A minibinder against a Neobacillus cupin domain-containing protein

The surface our binder covers, on a cupin domain-containing protein from Neobacillus, is built from strands and loops. The strands display leucines and valines, bordered by a glutamine and lysines. Next to them runs a loop carrying prolines, histidines and another lysine.

Target sequence: MTAVPLLFLPGQKLPAHKHPGAEVYLFVVSGNGTMIIDGKETEVTETDVIHTSDEEELSFANTSSDRVSLYVVLNKLSNKKI

Starting binder sequence: SPPEFKTYEEIKAYAEEVIKYMKKKGASAEEIKYVYSLLKEAKKDGNYQNVAHMLALEALQVDA

Modelled complex:
Amino acid sequence: MTAVPLLFLPGQKLPAHKHPGAEVYLFVVSGNGTMIIDGKETEVTETDVIHTSDEEELSFANTSSDRVSLYVVLNKLSNKKI
Amino acid sequence: SPPEFKTYEEIKAYAEEVIKYMKKKGASAEEIKYVYSLLKEAKKDGNYQNVAHMLALEALQVDA
């Protein structure tokens, strides 16, 4: 499982997407912003963990006046048995 | 970790190599479309390093 760091200045965004066959974990390392999951806005802040399934659309916007730091993990579901 | 990029042309070239790899590994049209969305956002705001990190994740995901 590999985590990558993302850094957002005020107004910067992670564009909306789905990951068919993968789930997403986002860790809010610092700051606060707006997470959008299937069009539903949720305010997130430091220490929050957000999880989306492969059927959910995710985007993020730094709606604050400060920097936001996230860690992002993609977990592929290809070996998952149903 | 991914390379450091200072221009849009550099991150675009890197993204095109990642797309080529993703296609070779059978990535969906939706996964490819997301890479173009990352580039489009980076062109607007200059945040090339976020795109580089996300592209590294996308490349690793198709290997799994």

The 64-residue minibinder meets this surface with its second and third helices and the loop between them. All the structures and binding outcomes here are computed, and none is measured. We compare each mutant with the baseline, meaning the best design so far, beginning with the starting sequence.

1. Q: What is the impact of E30D on binding strength? A: Predicted strength is essentially unaffected. Glu30, in binder helix 2, rests against the target's Pro20. Aspartate keeps the negative charge but is one carbon shorter and makes no lasting contact, so touching this proline appears to matter little. The baseline stays.

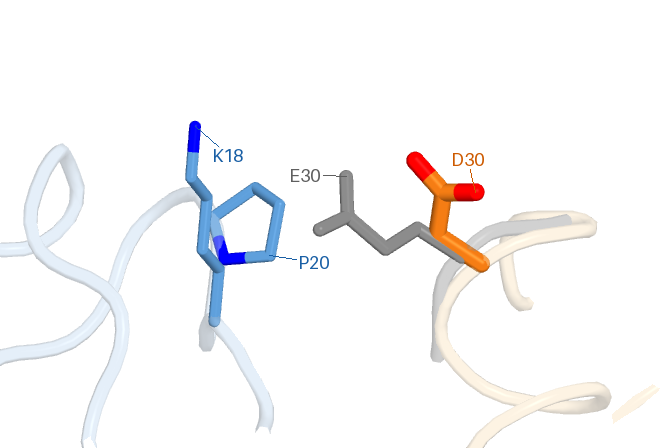
E30D near target Lys18 and Pro20, with the old side chain in gray, the new one in orange and target residues in blue. Throughout, dashed lines are the polar contacts of just the one model drawn; the text counts only contacts that most of the models share.

2. Q: Does the Y34H mutant retain less affinity than the baseline? A: No, its predicted affinity is about the same. Tyr34, in binder helix 2, lies across target Pro15, His17 and His19, while histidine reaches only His17. A smaller aromatic ring seems sufficient, but it brings no advantage, and tyrosine stays.

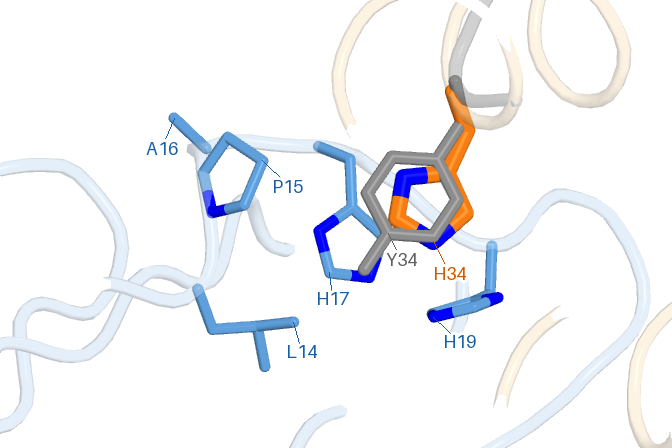
Y34H with target Pro15, His17 and His19.

3. Q: Verdict on N50Y? A: Strongly detrimental in the prediction. Asn50, in binder helix 3, sits against target Leu6 and hydrogen-bonds to the backbone of Leu7. With tyrosine, the binder cannot be placed reliably, so the new contacts are unknown. A bulky ring probably cannot replace a small amide paired with a strand's backbone.

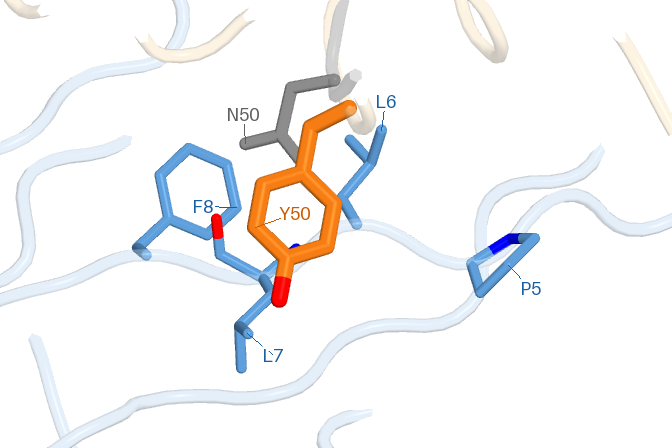
N50Y, laid onto the earlier design's pose, beside target Pro5, Leu6, Leu7 and Phe8.

4. Q: How does N50F affect binding strength? A: Computed strength falls sharply, and again no trustworthy bound arrangement emerges. Phenylalanine's side chain cannot make the hydrogen bond from binder Asn50 to target Leu7. Offering more hydrophobic surface near target Leu6 apparently does not compensate.

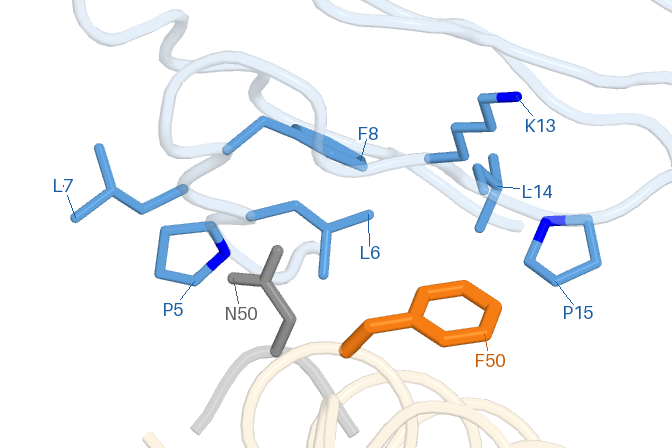
N50F with target residues including Leu6, Leu7, Phe8 and Leu14.

5. Q: Does the E58D mutant hold less affinity than the baseline? A: No, it is predicted to hold about as much. Glu58, in binder helix 3, hydrogen-bonds to target His19. The shorter aspartate only grazes His19 and Leu74 of the target, suggesting that this bond contributes little. Polar groups that can bond to water instead often gain little by pairing. Glu58 remains.

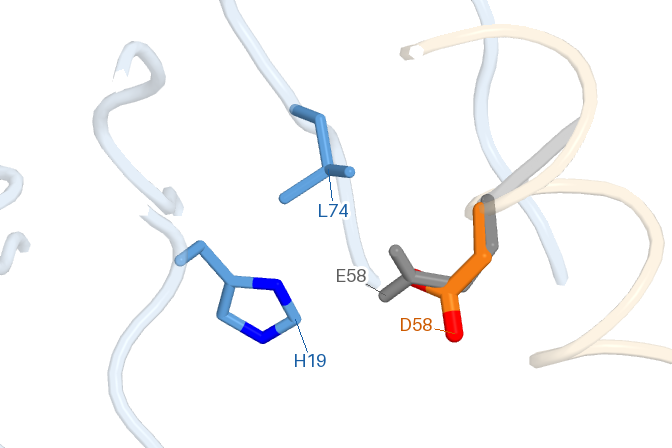
E58D with target His19 and Leu74.

6. Q: What is the verdict on E31Q? A: Neutral, as modelled. Glu31, in binder helix 2, has no persistent partner on the target, and its uncharged counterpart glutamine just brushes target His17. Binder Gln61 also gains a hydrogen bond to the backbone of target Pro20, without evident benefit. The starting design is still the baseline.

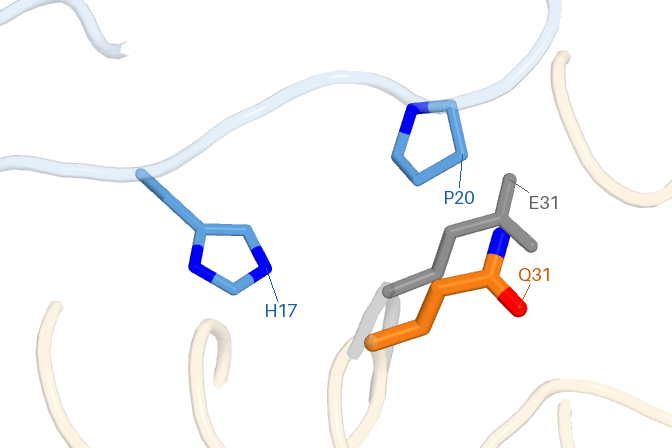
E31Q with target His17 and Pro20.

7. Q: What does M54I do to binding strength? A: Predicted strength increases. Met54, in binder helix 3, touches target Leu6 and Leu14, whereas isoleucine touches only Leu6. Elsewhere, binder Glu31 and Glu58 settle against target His19, the backbone of binder Ala64 hydrogen-bonds to target Lys76, and binder Glu41 leaves target Pro15. The shorter, less flexible hydrophobic side chain may let the helices seat better overall. M54I is carried forward into the baseline.

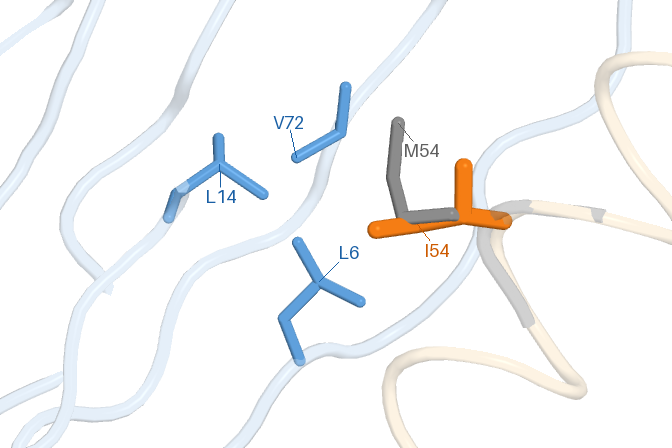
M54I with target Leu6, Leu14 and Val72.

8. Q: Does the Q61P mutant retain less affinity than this new baseline? A: Yes, it is predicted to retain less. Gln61, late in binder helix 3, leans on target Leu74, while proline only skims target Lys76. Binder Leu60 and Val62 pick up contacts with that lysine, but binder Glu31 and Glu58 lose their packing against target His19, and binder Asp45 loses a backbone hydrogen bond to target Gln12. Proline lacks the amide hydrogen a helix uses, so it may distort the helix end and shift the binder.

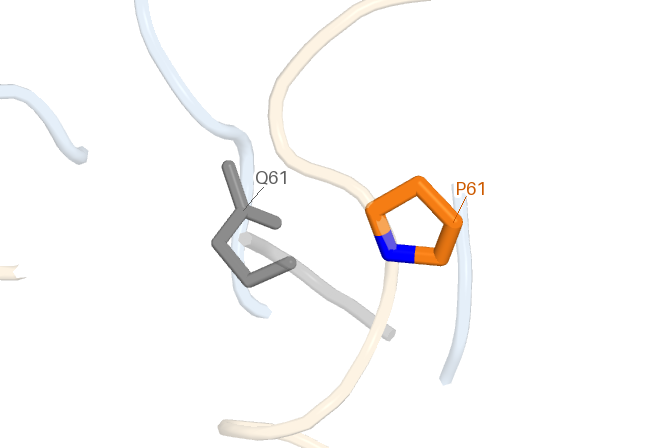
Q61P, with the old binder laid onto the new pose.

9. Q: Verdict on Q61E? A: Neutral in the prediction. Glutamate has nearly the shape of binder Gln61 and keeps its contact with target Leu74, adding a backbone hydrogen bond to target Lys76. An acid near a lysine looks attractive on paper, yet it earns nothing clear here and is not adopted.

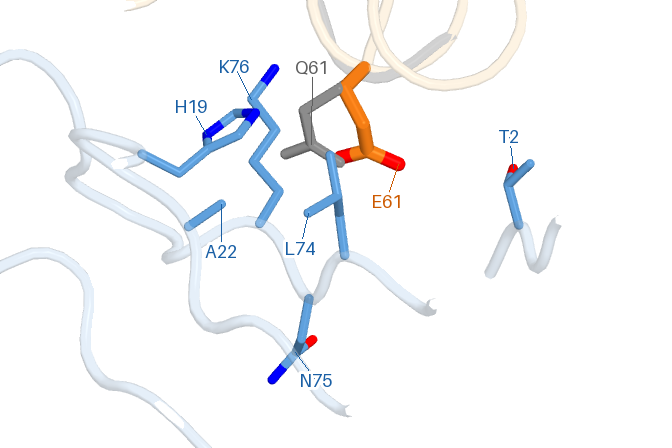
Q61E with target residues including Ala22, Leu74 and Lys76.

10. Q: What is the impact of Y34G on binding strength? A: Modelled strength decreases greatly. In this baseline, binder Tyr34 rests on target His17, which glycine hardly reaches. Binder Glu41 regains target Pro15, but the packing against target His19 and the backbone bond from binder Asp45 to target Gln12 disappear. Since histidine is tolerated here in the starting design, the likely problems are having no ring at all and glycine's tendency to loosen a helix.

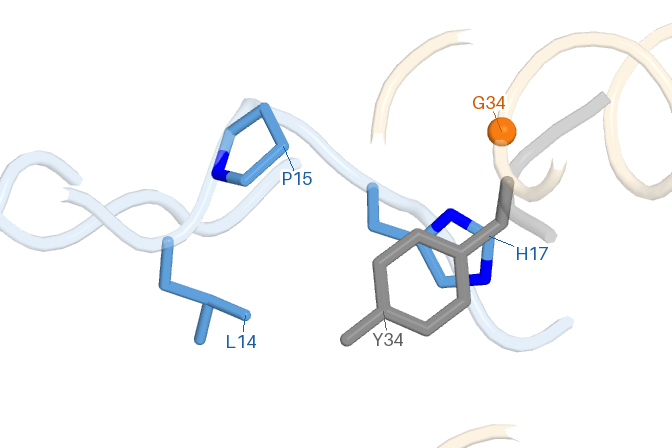
Y34G with target Leu14, Pro15 and His17.

11. Q: Does the E30R mutant keep less affinity than the baseline? A: Yes, far less, by prediction. Like binder Glu30, arginine touches target Pro20, but it also presses against target Lys18, bringing two positive charges together. The backbone bond from binder Ala64 to target Lys76 is lost too. Repulsion would explain why arginine is costly where aspartate is harmless.

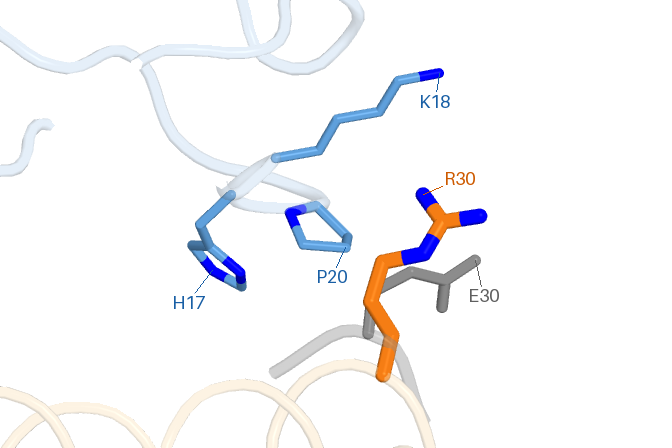
E30R with target His17, Lys18 and Pro20.

12. Q: What is the verdict on E30K? A: Detrimental, as computed. Lysine preserves the contact of binder Glu30 with target Pro20, and binder Glu41 gains one with target Pro15, so packing does not explain the loss. Charge reversal is again plausible. Unlike arginine, lysine shows no close approach to target Lys18, which may be why its penalty is smaller.

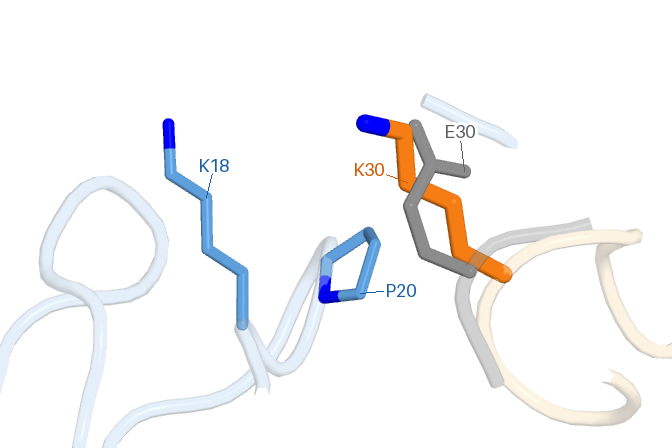
E30K with target Lys18 and Pro20.

13. Q: How does L38V affect binding strength? A: Predicted strength decreases. Leu38, in binder helix 2, lies against target Pro15, and so does valine, so the contacts leave the result unexplained. Valine's shorter reach or its weaker preference for helices could contribute.

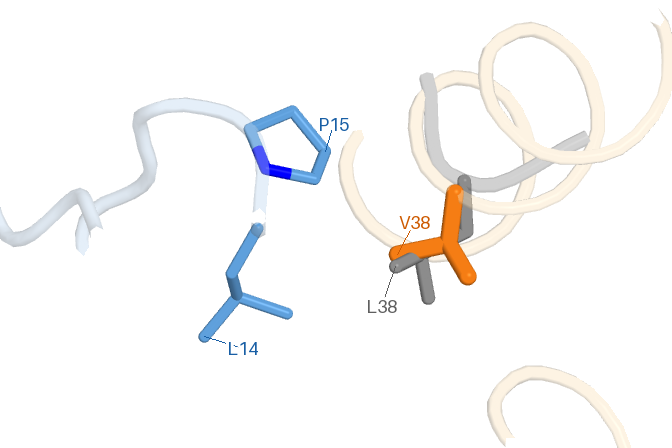
L38V with target Leu14 and Pro15.

14. Q: Does the E41Y mutant retain less affinity than the baseline? A: Yes, it is expected to retain much less. Glu41, in binder helix 2, lies alongside target Lys13. Tyrosine keeps that contact and adds target Pro15, while binder Ala64 loses its backbone bond to target Lys76. Removing a negative charge beside a lysine, or adding bulk there, may cost more than the extra packing returns.

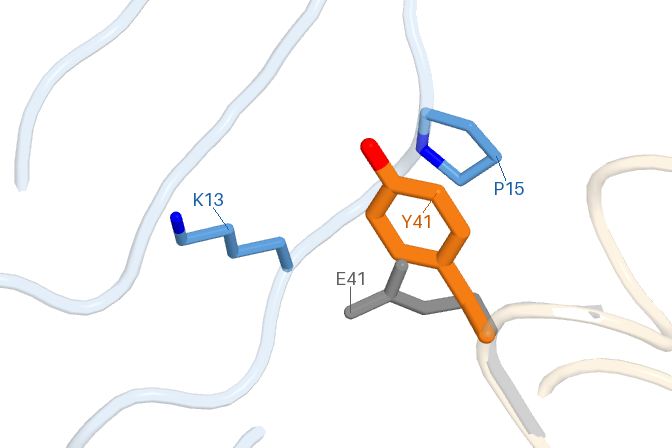
E41Y with target Lys13 and Pro15.

15. Q: Verdict on N50D? A: Severely detrimental in the model, with no dependable placement of the binder. Aspartate is about the size of binder Asn50, so bulk cannot explain every loss at this position. Aspartate, tyrosine and phenylalanine all lack the side-chain amide, which points to its hydrogen bonding with the backbone of target Leu7 as the feature that matters.

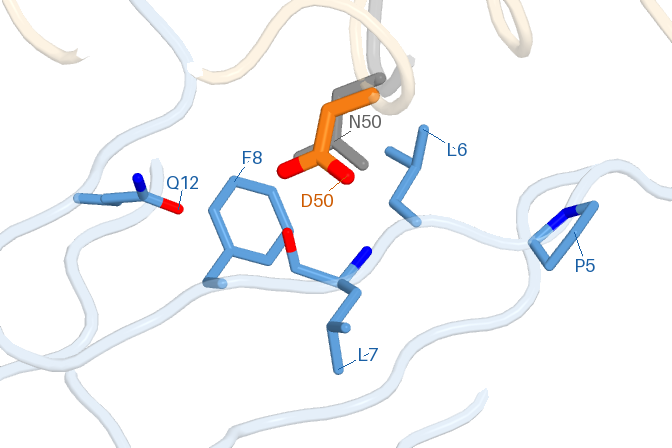
N50D, laid onto the earlier design's pose, beside target Leu6, Leu7, Phe8 and Gln12.

16. Q: What does Q61N do to binding strength? A: Computed strength increases. Asparagine keeps the contact of binder Gln61 with target Leu74 and adds a backbone hydrogen bond to target Lys76, against which binder Ala64 now also nestles. The Q61E mutant makes that hydrogen bond without improving, so the bond alone is an unlikely cause. Perhaps the shorter amide lets the binder's tail lie closer. Q61N joins M54I in the baseline.

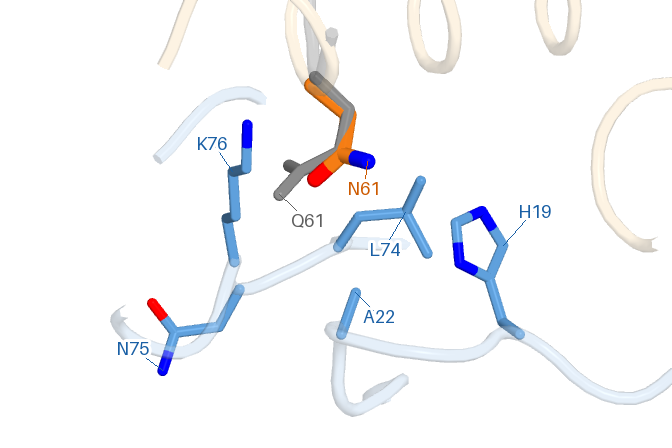
Q61N with target residues including Ala22, Leu74 and Lys76.

17. Q: Made on M54I+Q61N, does the E30R mutant hold less affinity than the baseline? A: Yes, its predicted affinity is far lower. Binder Glu30 now touches both Lys18 and Pro20 of the target. Arginine touches the same pair but puts a positive charge by the lysine, strengthening the case for repulsion. Binder Glu31 also loses target His19, and binder Leu57 trades target Val72 for Thr2.

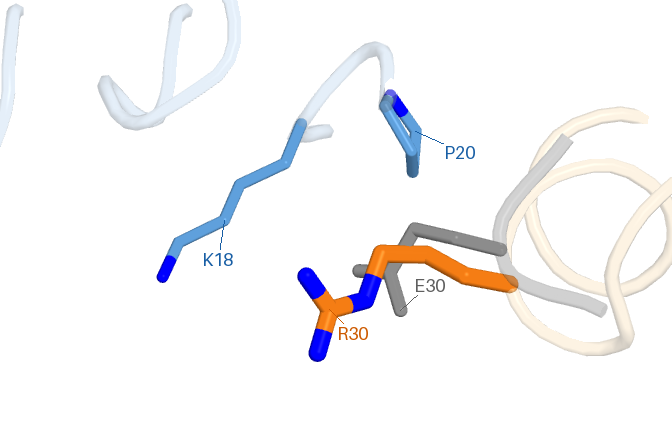
E30R with target Lys18 and Pro20.

18. Q: What is the verdict on S37I? A: Strongly detrimental, as predicted. Ser37, in binder helix 2, meets target Pro15, as does isoleucine. Binder Tyr34 and Glu41 also gain contacts with that proline, including a hydrogen bond from the tyrosine to its backbone. However, binder Glu58 loses its packing against target His19, and binder Ala64 its backbone bond to target Lys76. The larger side chain may act as a wedge, adding local contacts while unsettling distant ones. Serine stays.

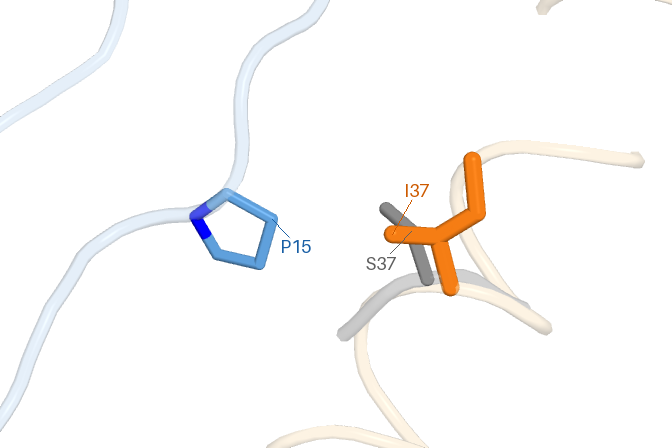
S37I with target Pro15.

The best design overall is M54I+Q61N. It is predicted to bind far better than the starting design, and its interface is modelled with confidence.

Final binder sequence: SPPEFKTYEEIKAYAEEVIKYMKKKGASAEEIKYVYSLLKEAKKDGNYQNVAHILALEALNVDA

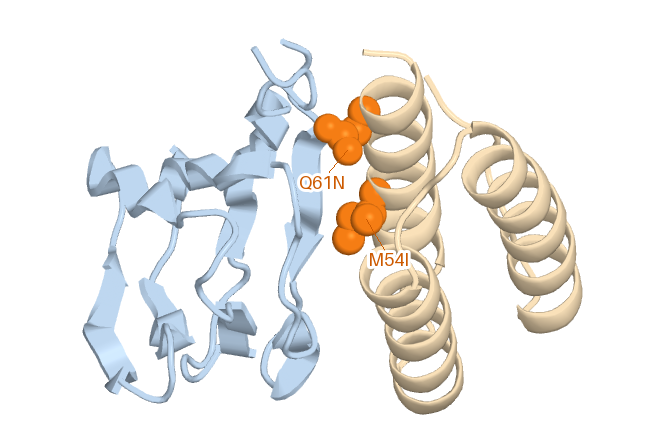
The whole final complex, with the target in pale blue, the binder in pale orange and the side chains of M54I+Q61N as orange spheres.

So what does this target want from a binder? Along the strands, the predictions favor asparagine at binder position 50, hydrogen-bonded to the backbone of target Leu7. They prefer isoleucine to methionine at position 54, against target Leu6, and a short, neutral amide at position 61, by target Leu74 and Lys76. Binder Asn47 bonds to target Leu7 and Gln12, while binder His53 and Leu57 between them cover target Val4, Pro5, Val72 and Leu74, though no mutant tests these three binder residues.

Along binder helix 2, the predictions favor an acid at position 30 near target Lys18, glutamate at 41 near target Lys13, and an aromatic ring at 34 against target His17. Around target Pro15, they favor the small serine at binder position 37 and leucine at 38.

They argue against giving the binder a ring or an acid at 50, a positive charge at 30, glycine at 34, proline at 61, tyrosine at 41, or a beta-branched side chain at 37 or 38. Several of these substitutions add contacts and still lower predicted affinity, so the predictions favor side chains whose charge, size and hydrogen bonding suit their neighbors while leaving the rest of the interface seated.